# Reshaping a helical minibinder against a PIN domain

How can a small protein grip a surface that mixes oily side chains with charged ones? It has to cover the nonpolar groups while leaving the charges access to water or to suitable partners. That is the problem posed by this site on a PIN domain-containing protein from Pseudomonadota.

Target sequence: MKPLVYVETSVISYLTARPSRDVLTAARQVWTRDWWDQADQYWVRAISELVIDEASKGDPEAARRRLDVVRSIDILLVNPDCERLAQRIIEAGALPATEAEDALHVALASYHGARYLLSWNFAHLVGPDQKKHLLDTLVSLGQTPALLTTPEELLEGMR

Starting binder, 91 residues: MSEEERRDIAIRLLLAIRSLSSLDDPEALVEAILKIAKSPEEKEAIEKVAKSKNLKKKLEELKKIIEKSDNKYLILNRFALEEVVDAVVKQ

Co-folded model of the target and the binder:
């Protein structure tokens, strides 16, 4: 059985955004598309109702493009256990209270048994010490943590 | 009705809620939610809410029904509906 990858909203945004002239943004767009086009060979992709909600915001035409690319992707539900797990992550100081949606993404990915949480946003949020604290917290709460990664990093492992 | 059709209706409803067009026609909002509903209990609860003439109360009761639901296509809309309810309450 292929491992589960939880796809966080920023990945969908890079996949569907108009081509950027900014070098870093354009590189992330290329890596995201390359990963997306090969993903079914290696992974089961999942999103959540939180990803659907986030993808539905903003410009309606852009939102429609984001929702179109995920229409056949499995949707993981936010249940009371996921919400409690997210709250405990914040209470432990593993993520700040201002990052409640990020804590819920982490909780969803780990609770539903994803091997990876795929995101561009977490790269700037967590340094090595905070990442270790987050993983240790999840283990202490009885989870096998989903590992935080990016499309670029995951592509390198697929060679 | 297929699961794929329910998913499509739920996503179209979500986009309508986000655009705030659902506030212009709350009866269309209730009708869309009824199409997604599966259980007779959910349908009965939603139909009871439809009779309310108070927009704020109607939205608050729909939120409560969706929060308790095990129907994933209703649940997809709960965050957007929560934001609309909060906006209406804060006026």
């Amino acid at each position: 059985m292929k491992p589960l990858v939880y796809v966080e909203t920023s990945v969908i945004s890079y996949l569907t955004a108009r081509p950027s002239r900014d070098v870093l943004t354009a590189a992330r767009q290329v890596w995201t598309r390359d990963w997306w086009d090969q993903a079914d060979q290696y992974w089961v992709r999942a999103i959540s109702e939180l990803v659907i909600d986030e993808a539905s915001k903003g410009d309606p035409e852009a939102a429609r493009r984001r929702l179109d690319v995920v229409r056949s992707i499995d949707i993981l539900l936010v249940n009371p256990d996921c919400e409690r797990l997210a709250q405990r992550i914040i209470e432990a100081g593993a993520l700040p209270a201002t990052e409640a949606e990020d804590a819920l993404h982490v909780a969803l990915a780990s609770y539903h048994g994803a091997r990876y949480l795929l995101s561009w946003n977490f790269a700037h949020l967590v340094g090595p010490d905070q990442k270790k604290h987050l993983l240790d917290t999840l283990v202490s709460l009885g989870q096998t943590p989903a590992l935080l990664t990016t499309p670029e990093e995951l592509l390198e492992g697929m060679r | 009705m297929s699961e794929e059709e329910r998913r499509d209706i739920a996503i179209r409803l979500l986009l309508a809620i986000r655009s705030l067009s659902s506030l212009d026609d709350p009866e269309a909002l209730v009708e869309a939610i009824l199409k997604i509903a599966k259980s007779p209990e959910e349908k009965e609860a939603i139909e009871k809410v439809a009779k309310s003439k108070n927009l704020k109360k109607k939205l608050e009761e729909l939120k409560k029904i969706i929060e308790k639901s095990d129907n994933k296509y209703l649940i997809l809309n709960r965050f957007a509906l929560e934001e609309v309810v909060d906006a209406v309450v804060k006026q």

The binder meets the target through helices 1 and 6, which face nonpolar target residues such as Ile52, Leu67 and Ile75 and charged ones such as Glu49, Asp53 and Arg71. All structures and effects on binding here are computed from a model of the interface, not measured.

Each step mutates the parent sequence, meaning the best binder so far. Residues belong to the binder unless identified as the target's.

## Step 1: L14H and A80L

Leu14 in helix 1 rests against target Ile52 and Ser56, while Ala80 in helix 6 only grazes target Asp53. With L14H and A80L, binding is expected to decrease relative to the parent sequence.

The variant has no reliable docked position and is dropped. A polar histidine may suit the Ile52 contact poorly, or the larger leucine may crowd Asp53.

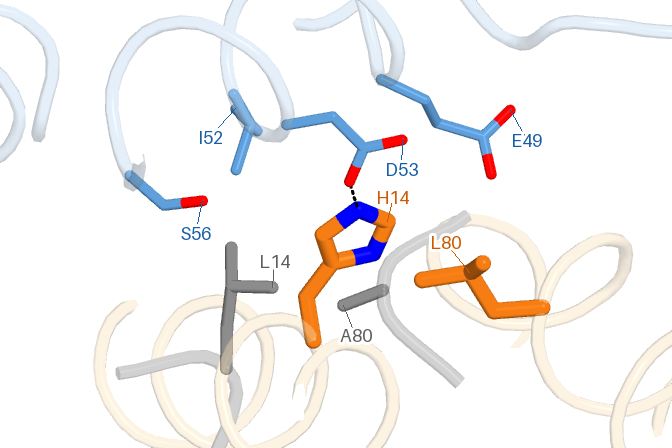
L14H and A80L near target Glu49, Ile52, Asp53 and Ser56, with old side chains gray, new ones orange and target residues blue. Only one of the repeated predictions is pictured each time, with dashes for its possible hydrogen bonds; the text goes by what most predictions agree on, which may be fewer bonds.

## Step 2: R7F

Arg7 in helix 1 hydrogen-bonds to the backbone of target Val70, Arg71 and Ile73, and lies against target Arg71 and Ile75. Given R7F, the model expects improved binding.

Phe7 gives up those hydrogen bonds and packs on target Arg71, while Leu14 loses touch with target Ile52. An aromatic ring probably complements the target's arginine better than a second positive charge does. R7F enters the parent sequence.

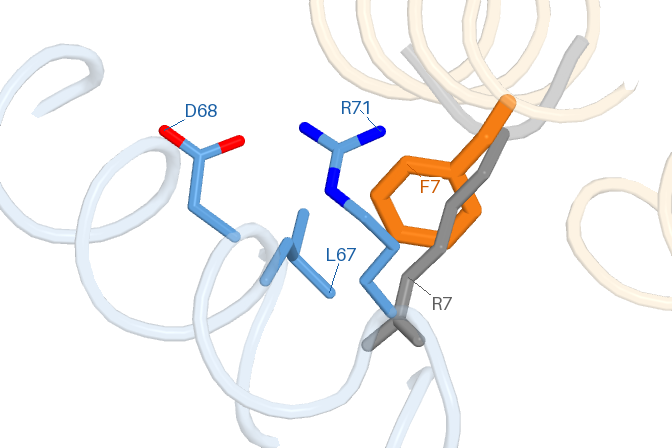
R7F near target Leu67, Asp68 and Arg71, with the old binder laid onto the new pose.

## Step 3: F7R, L76I and R78K

Phe7 touches target Arg71. In helix 6, Leu76 covers target Ile52 and Ile75, and Arg78 forms a salt bridge with target Glu49 and a hydrogen bond to the target's Val78 backbone. With F7R, L76I and R78K, predicted binding goes down sharply.

No dependable complex emerges, and the parent sequence stands. Besides undoing step 2, the set changes the leucine's shape and removes a guanidinium group, whose multiple hydrogen bonds lysine may not reproduce.

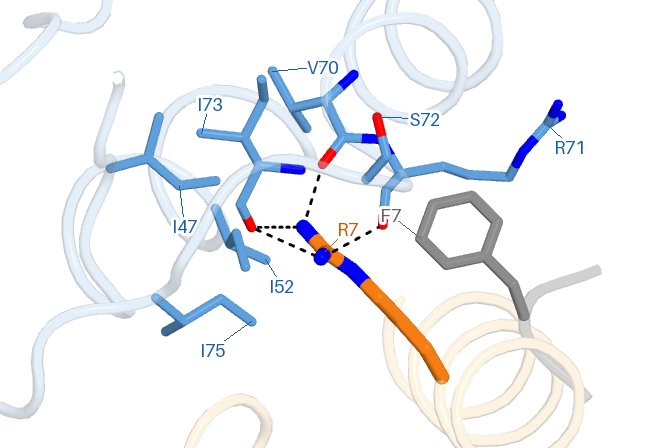
F7R among target Ile52, Val70, Arg71, Ile73 and Ile75.

## Step 4: R12K, F79Y and E83D

Arg12 in helix 1 sits near a like charge, target Arg64, as does Glu83 in helix 6, near target Asp53. Phe79 contacts target Glu49, Asp53 and Val78. Once R12K, F79Y and E83D are made, binding is expected to increase.

Lys12 and Asp83 make no lasting target contact, and Tyr79 keeps Glu49 and Asp53. Relief of charge repulsion is plausible, though no mutation can be credited separately. All three carry forward.

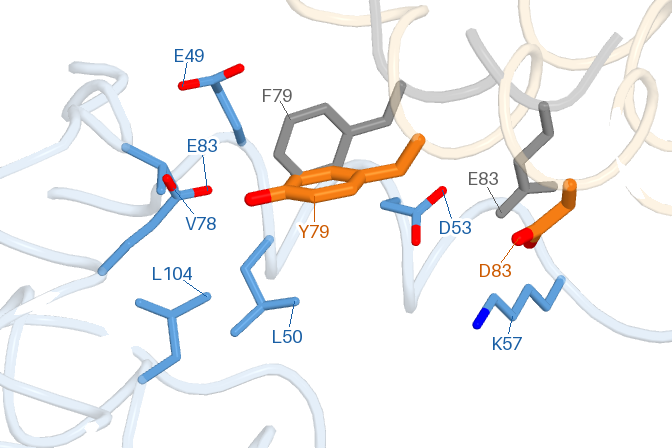
F79Y and E83D near target Glu49, Asp53, Lys57 and Val78.

## Step 5: S22G

Ser22 in helix 2 has no consistent contact with the target. Given S22G, the model expects essentially unaltered binding.

Gly22 makes no contact either, which probably explains the indifference. The parent sequence keeps serine.

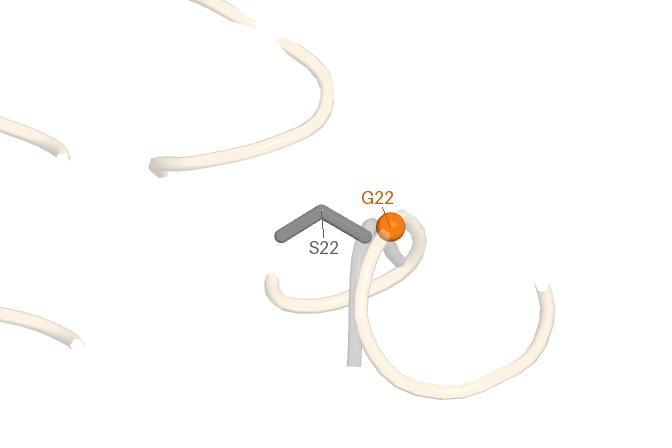
S22G, with no target residue close enough to draw.

## Step 6: L15I, Y79E and D83E

Leu15 in helix 1 lies against target Arg64 and Leu67, Tyr79 meets target Glu49 and Asp53, and Asp83 has no regular partner. With L15I, Y79E and D83E, predicted binding goes down.

Ile15 adds target Pro60 and Ala63 to its contacts, but Glu79 only brushes target Asp53, Glu83 approaches that same acid, and Arg78 loses its backbone hydrogen bond. Bringing negative charge to an acidic patch is a likely cost. The set is discarded.

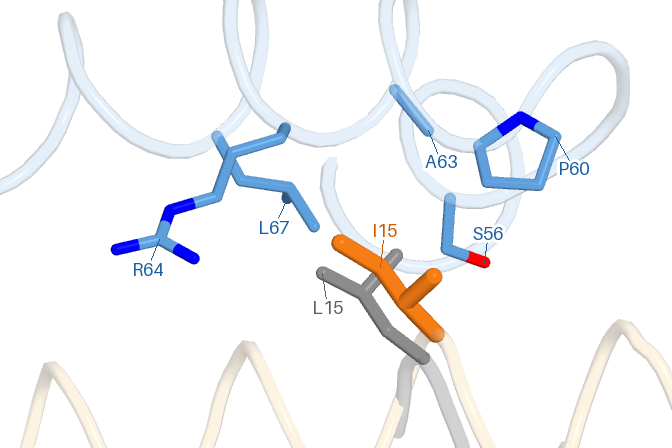
L15I beside target Pro60, Ala63, Arg64 and Leu67.

## Step 7: L15F and I75H

Leu15 contacts target Arg64 and Leu67, and the binder's Ile75 in helix 6 leans on target Glu49. With L15F and I75H, binding is expected to stay about level.

Phe15 also reaches target Ala63, while His75 hydrogen-bonds to target Glu49 and touches target Leu77. Leu76, however, loses target Ile75. Gains and losses may cancel, and neither mutation is kept.

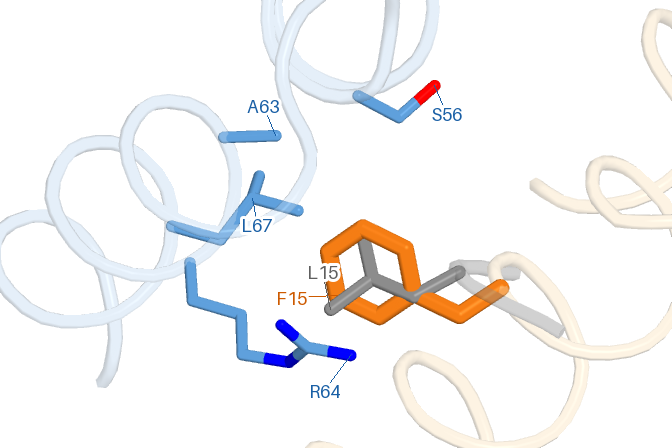
L15F beside target Ser56, Ala63, Arg64 and Leu67.

## Step 8: E47K, D70G and Y79R

Glu47 in helix 4 and Asp70 in a loop have no steady target partners, while Tyr79 rests on target Glu49 and Asp53. Given E47K, D70G and Y79R, the model expects improved binding.

Arg79 forms a salt bridge with Glu49 and packs on Asp53, and the other two positions remain out of contact. Charge complementarity is the likeliest explanation, although this step does not isolate it. All three join the parent sequence.

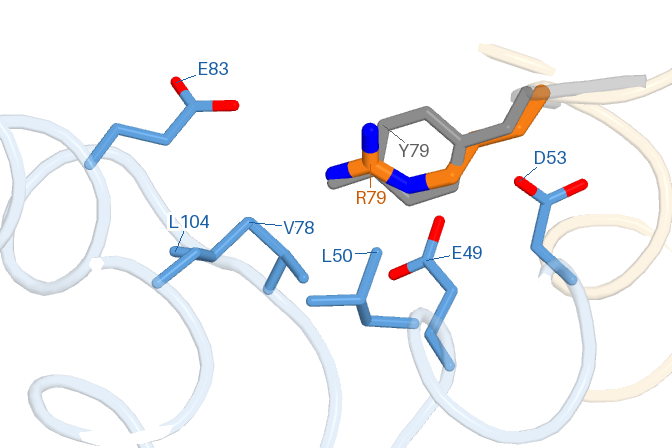
Y79R near target Glu49, Asp53, Val78 and Glu83.

## Step 9: L14T and L15Y

Leu14 touches target Ser56, and Leu15 touches target Arg64 and Leu67. With L14T and L15Y, predicted binding goes down steeply.

The model cannot place this variant with confidence, and it is dropped. Making both leucines more polar may undermine the nonpolar face of helix 1.

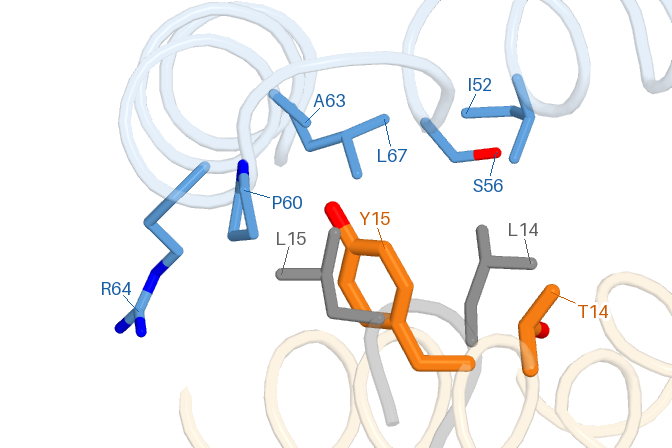
L14T and L15Y near target Ile52, Ser56, Arg64 and Leu67.

## Step 10: I11V and L15Y

Ile11 in helix 1 shares target Leu67 with Leu15, which also meets target Arg64. Once I11V and L15Y are made, binding is expected to decrease.

Val11 touches both target residues, but Tyr15 trades them for a hydrogen bond to the target's Ser56 backbone. Leu14 and Arg18 stop packing on Ser56, and Asp8 switches its salt bridge from target Arg71 to Arg64. The new hydrogen bond apparently fails to repay this rearrangement, so the parent sequence stands.

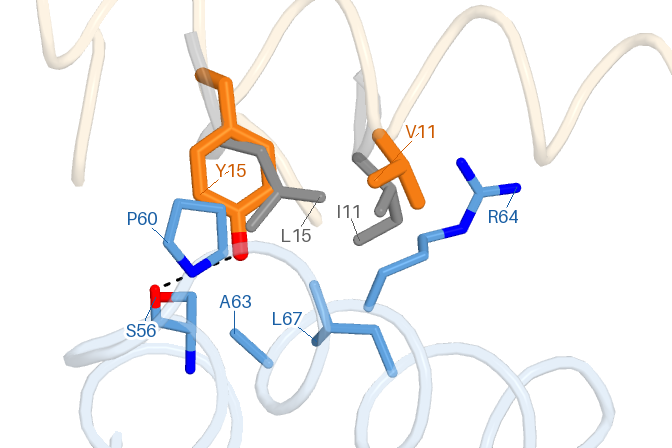
I11V and L15Y near target Ser56, Ala63, Arg64 and Leu67.

## Step 11: I11A, L76A and R79M

Ile11 contacts target Leu67, Leu76 covers target Ile52 and Ile75, and Arg79 engages target Glu49 and Asp53. Given I11A, L76A and R79M, the model expects greatly diminished binding.

Ala11 still touches Leu67, Ala76 retains only Ile52, and Met79 lies against both acids without a salt bridge. Less buried nonpolar surface and a missing positive charge could both contribute. None is kept.

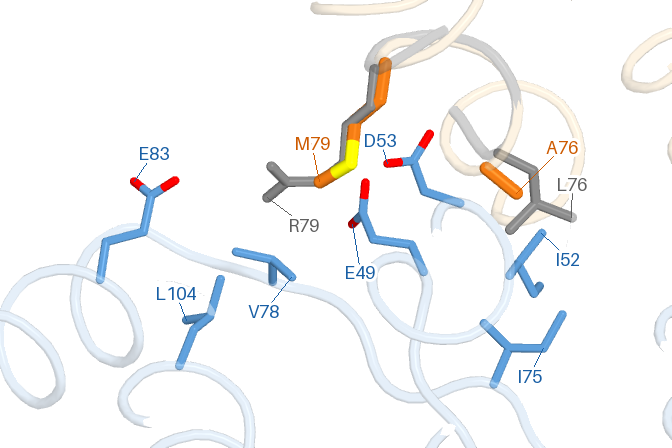
L76A and R79M near target Glu49, Ile52, Asp53 and Ile75.

## Step 12: F7L and R78F

Phe7 lies against target Arg71, while Arg78 bonds to target Glu49 and the target's Val78 backbone. With F7L and R78F, predicted binding goes down markedly.

No trustworthy pose results, and the pair is discarded. Phenylalanine cannot supply either polar bond at position 78, and leucine lacks the flat ring at position 7, so either could be responsible.

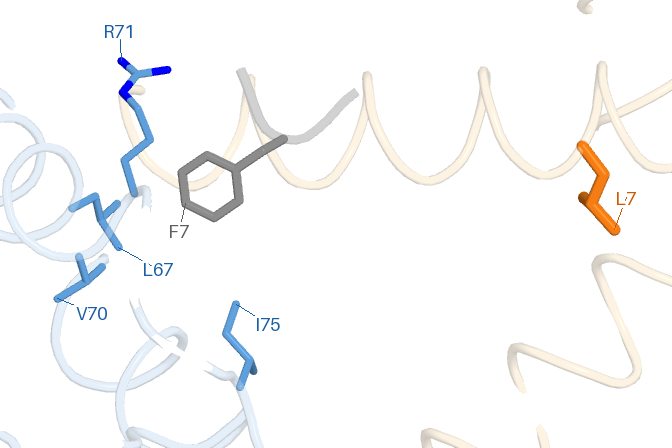
F7L near target Leu67, Val70, Arg71 and Ile75, with the variant laid onto the earlier design's pose.

## Step 13: I33M and I75V

Ile33 in helix 3 has no persistent target contact, and the binder's Ile75 now rests on target Leu77. With I33M and I75V, binding is expected to increase.

Val75 keeps Leu77, and Met33 stays out of contact. Elsewhere, Lys72 gains target Leu77, and Phe7 gains target Val70 and Ile75. The binder may settle more snugly, but the mutated residues' own contacts do not explain the gain. Both carry forward.

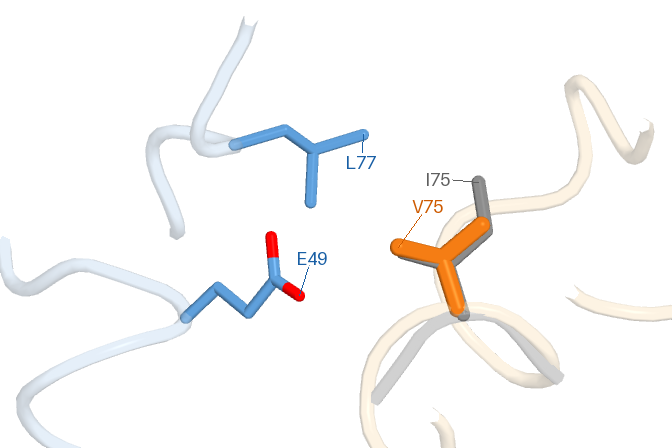
I75V beside target Glu49 and Leu77.

## Step 14: F7R and R79Y

Phe7 now nestles among target Ile52, Val70, Arg71 and Ile75, while Arg79 packs on target Asp53, its salt bridge no longer evident. Given F7R and R79Y, the model expects diminished binding.

Arg7 recovers its backbone hydrogen bonds but no longer packs on Ile52 or Val70, and Tyr79 stays on Asp53. The result agrees with step 2, though losing the charge at position 79 could also account for it. The parent sequence stands.

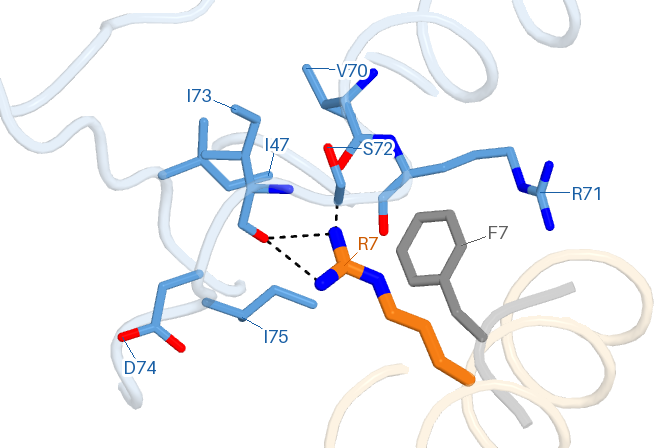
F7R near target Val70, Arg71, Ile73 and Ile75.

## Step 15: L15I, R79F and D83E

Leu15 meets target Arg64 and Leu67, Arg79 meets target Asp53, and Asp83 has no stable contact. With L15I, R79F and D83E, predicted binding goes down a long way.

Ile15 keeps the same partners, Phe79 touches target Glu49, Asp53 and Val78, and Glu83 finds no partner. Lys72 loses target Leu77. The ring's wider contact may not compensate for the lost charge, and isoleucine's branching may also matter. The set is dropped.

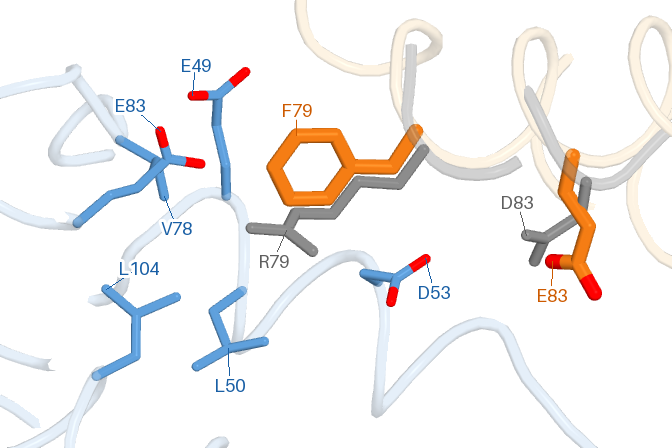
R79F and D83E near target Glu49, Asp53, Val78 and Glu83.

## Step 16: R79Y

Arg79 rests on target Asp53. Once R79Y alone is made, binding is expected to decrease.

Tyr79 touches target Glu49 as well as Asp53, while Lys72 again loses target Leu77. This isolates a preference for arginine over tyrosine, probably because positive charge suits the acidic surroundings even without a persistent salt bridge. Arg79 stays.

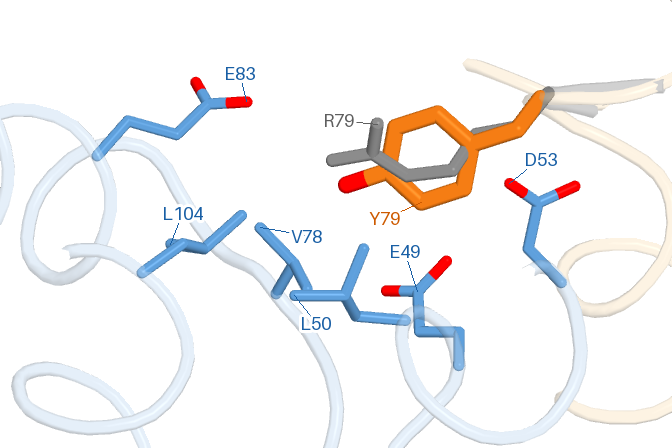
R79Y near target Glu49, Asp53, Val78 and Glu83.

## Step 17: R78H

Arg78 links target Glu49 and the target's Val78 backbone. Given R78H, the model expects diminished binding.

His78 holds no steady contact. Shorter and mostly uncharged, histidine probably cannot span these partners, so Arg78 stays.

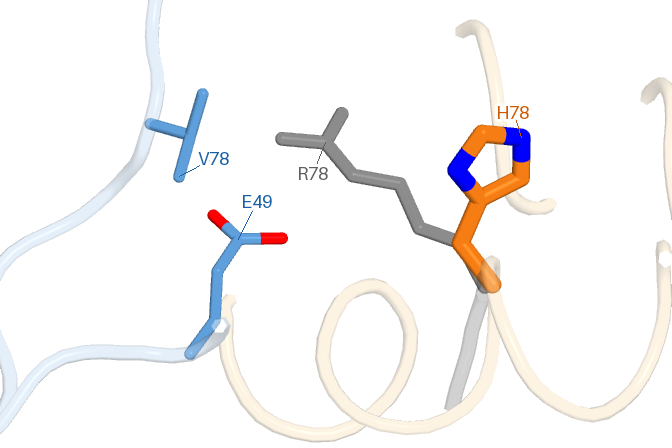
R78H near target Glu49 and Val78.

## Step 18: L14P

Leu14 lies against target Ser56. With L14P, predicted binding goes down drastically.

The variant has no convincing docked position and is discarded. Proline likely distorts helix 1, but histidine and threonine here also accompanied a lost pose, suggesting that leucine's nonpolar bulk matters too.

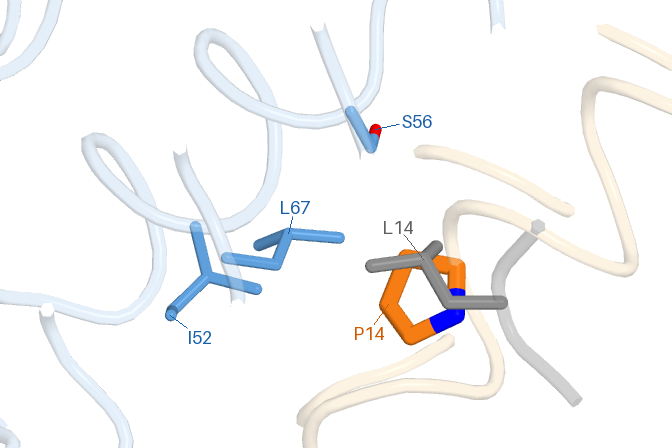
L14P near target Ile52, Ser56 and Leu67.

## The resulting binder

The best design comes from step 13 and carries R7F, R12K, I33M, E47K, D70G, I75V, F79R and E83D. It is predicted to bind far better than the start, with a confidently modelled interface.

Final sequence: MSEEERFDIAIKLLLAIRSLSSLDDPEALVEAMLKIAKSPEEKEAIKKVAKSKNLKKKLEELKKIIEKSGNKYLVLNRRALEDVVDAVVKQ

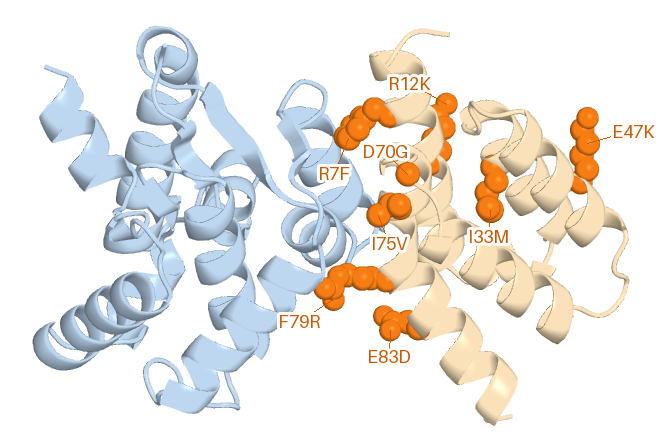
The final complex, with the target pale blue, the binder pale orange and side chains that differ from the start as orange spheres.

## What this target wants

Along helix 1, the predictions favor an aromatic ring at position 7 against target Ile52, Val70, Arg71 and Ile75, followed by nonpolar Ile11, Leu14 and Leu15 over target Ser56, Arg64 and Leu67. Asp8 and Arg18 add modelled salt bridges to target Arg71 and Asp53, though neither was mutated.

Along helix 6, they favor Leu76 over target Ile52 and Ile75, with Lys72 and Val75 on target Leu77. Arginine is preferred at position 78, where it bonds to target Glu49 and the Val78 backbone, and at position 79 beside target Asp53. Single mutations support Phe7, Arg78, Arg79 and Leu14, while the other tested preferences rest on combinations.

The predictions argue against acids facing target Asp53, alanines in place of the larger nonpolar residues, isoleucine or tyrosine at position 15, and proline or polar residues at position 14. Extra contacts alone do not ensure better predicted binding, because their chemistry must also suit the surface.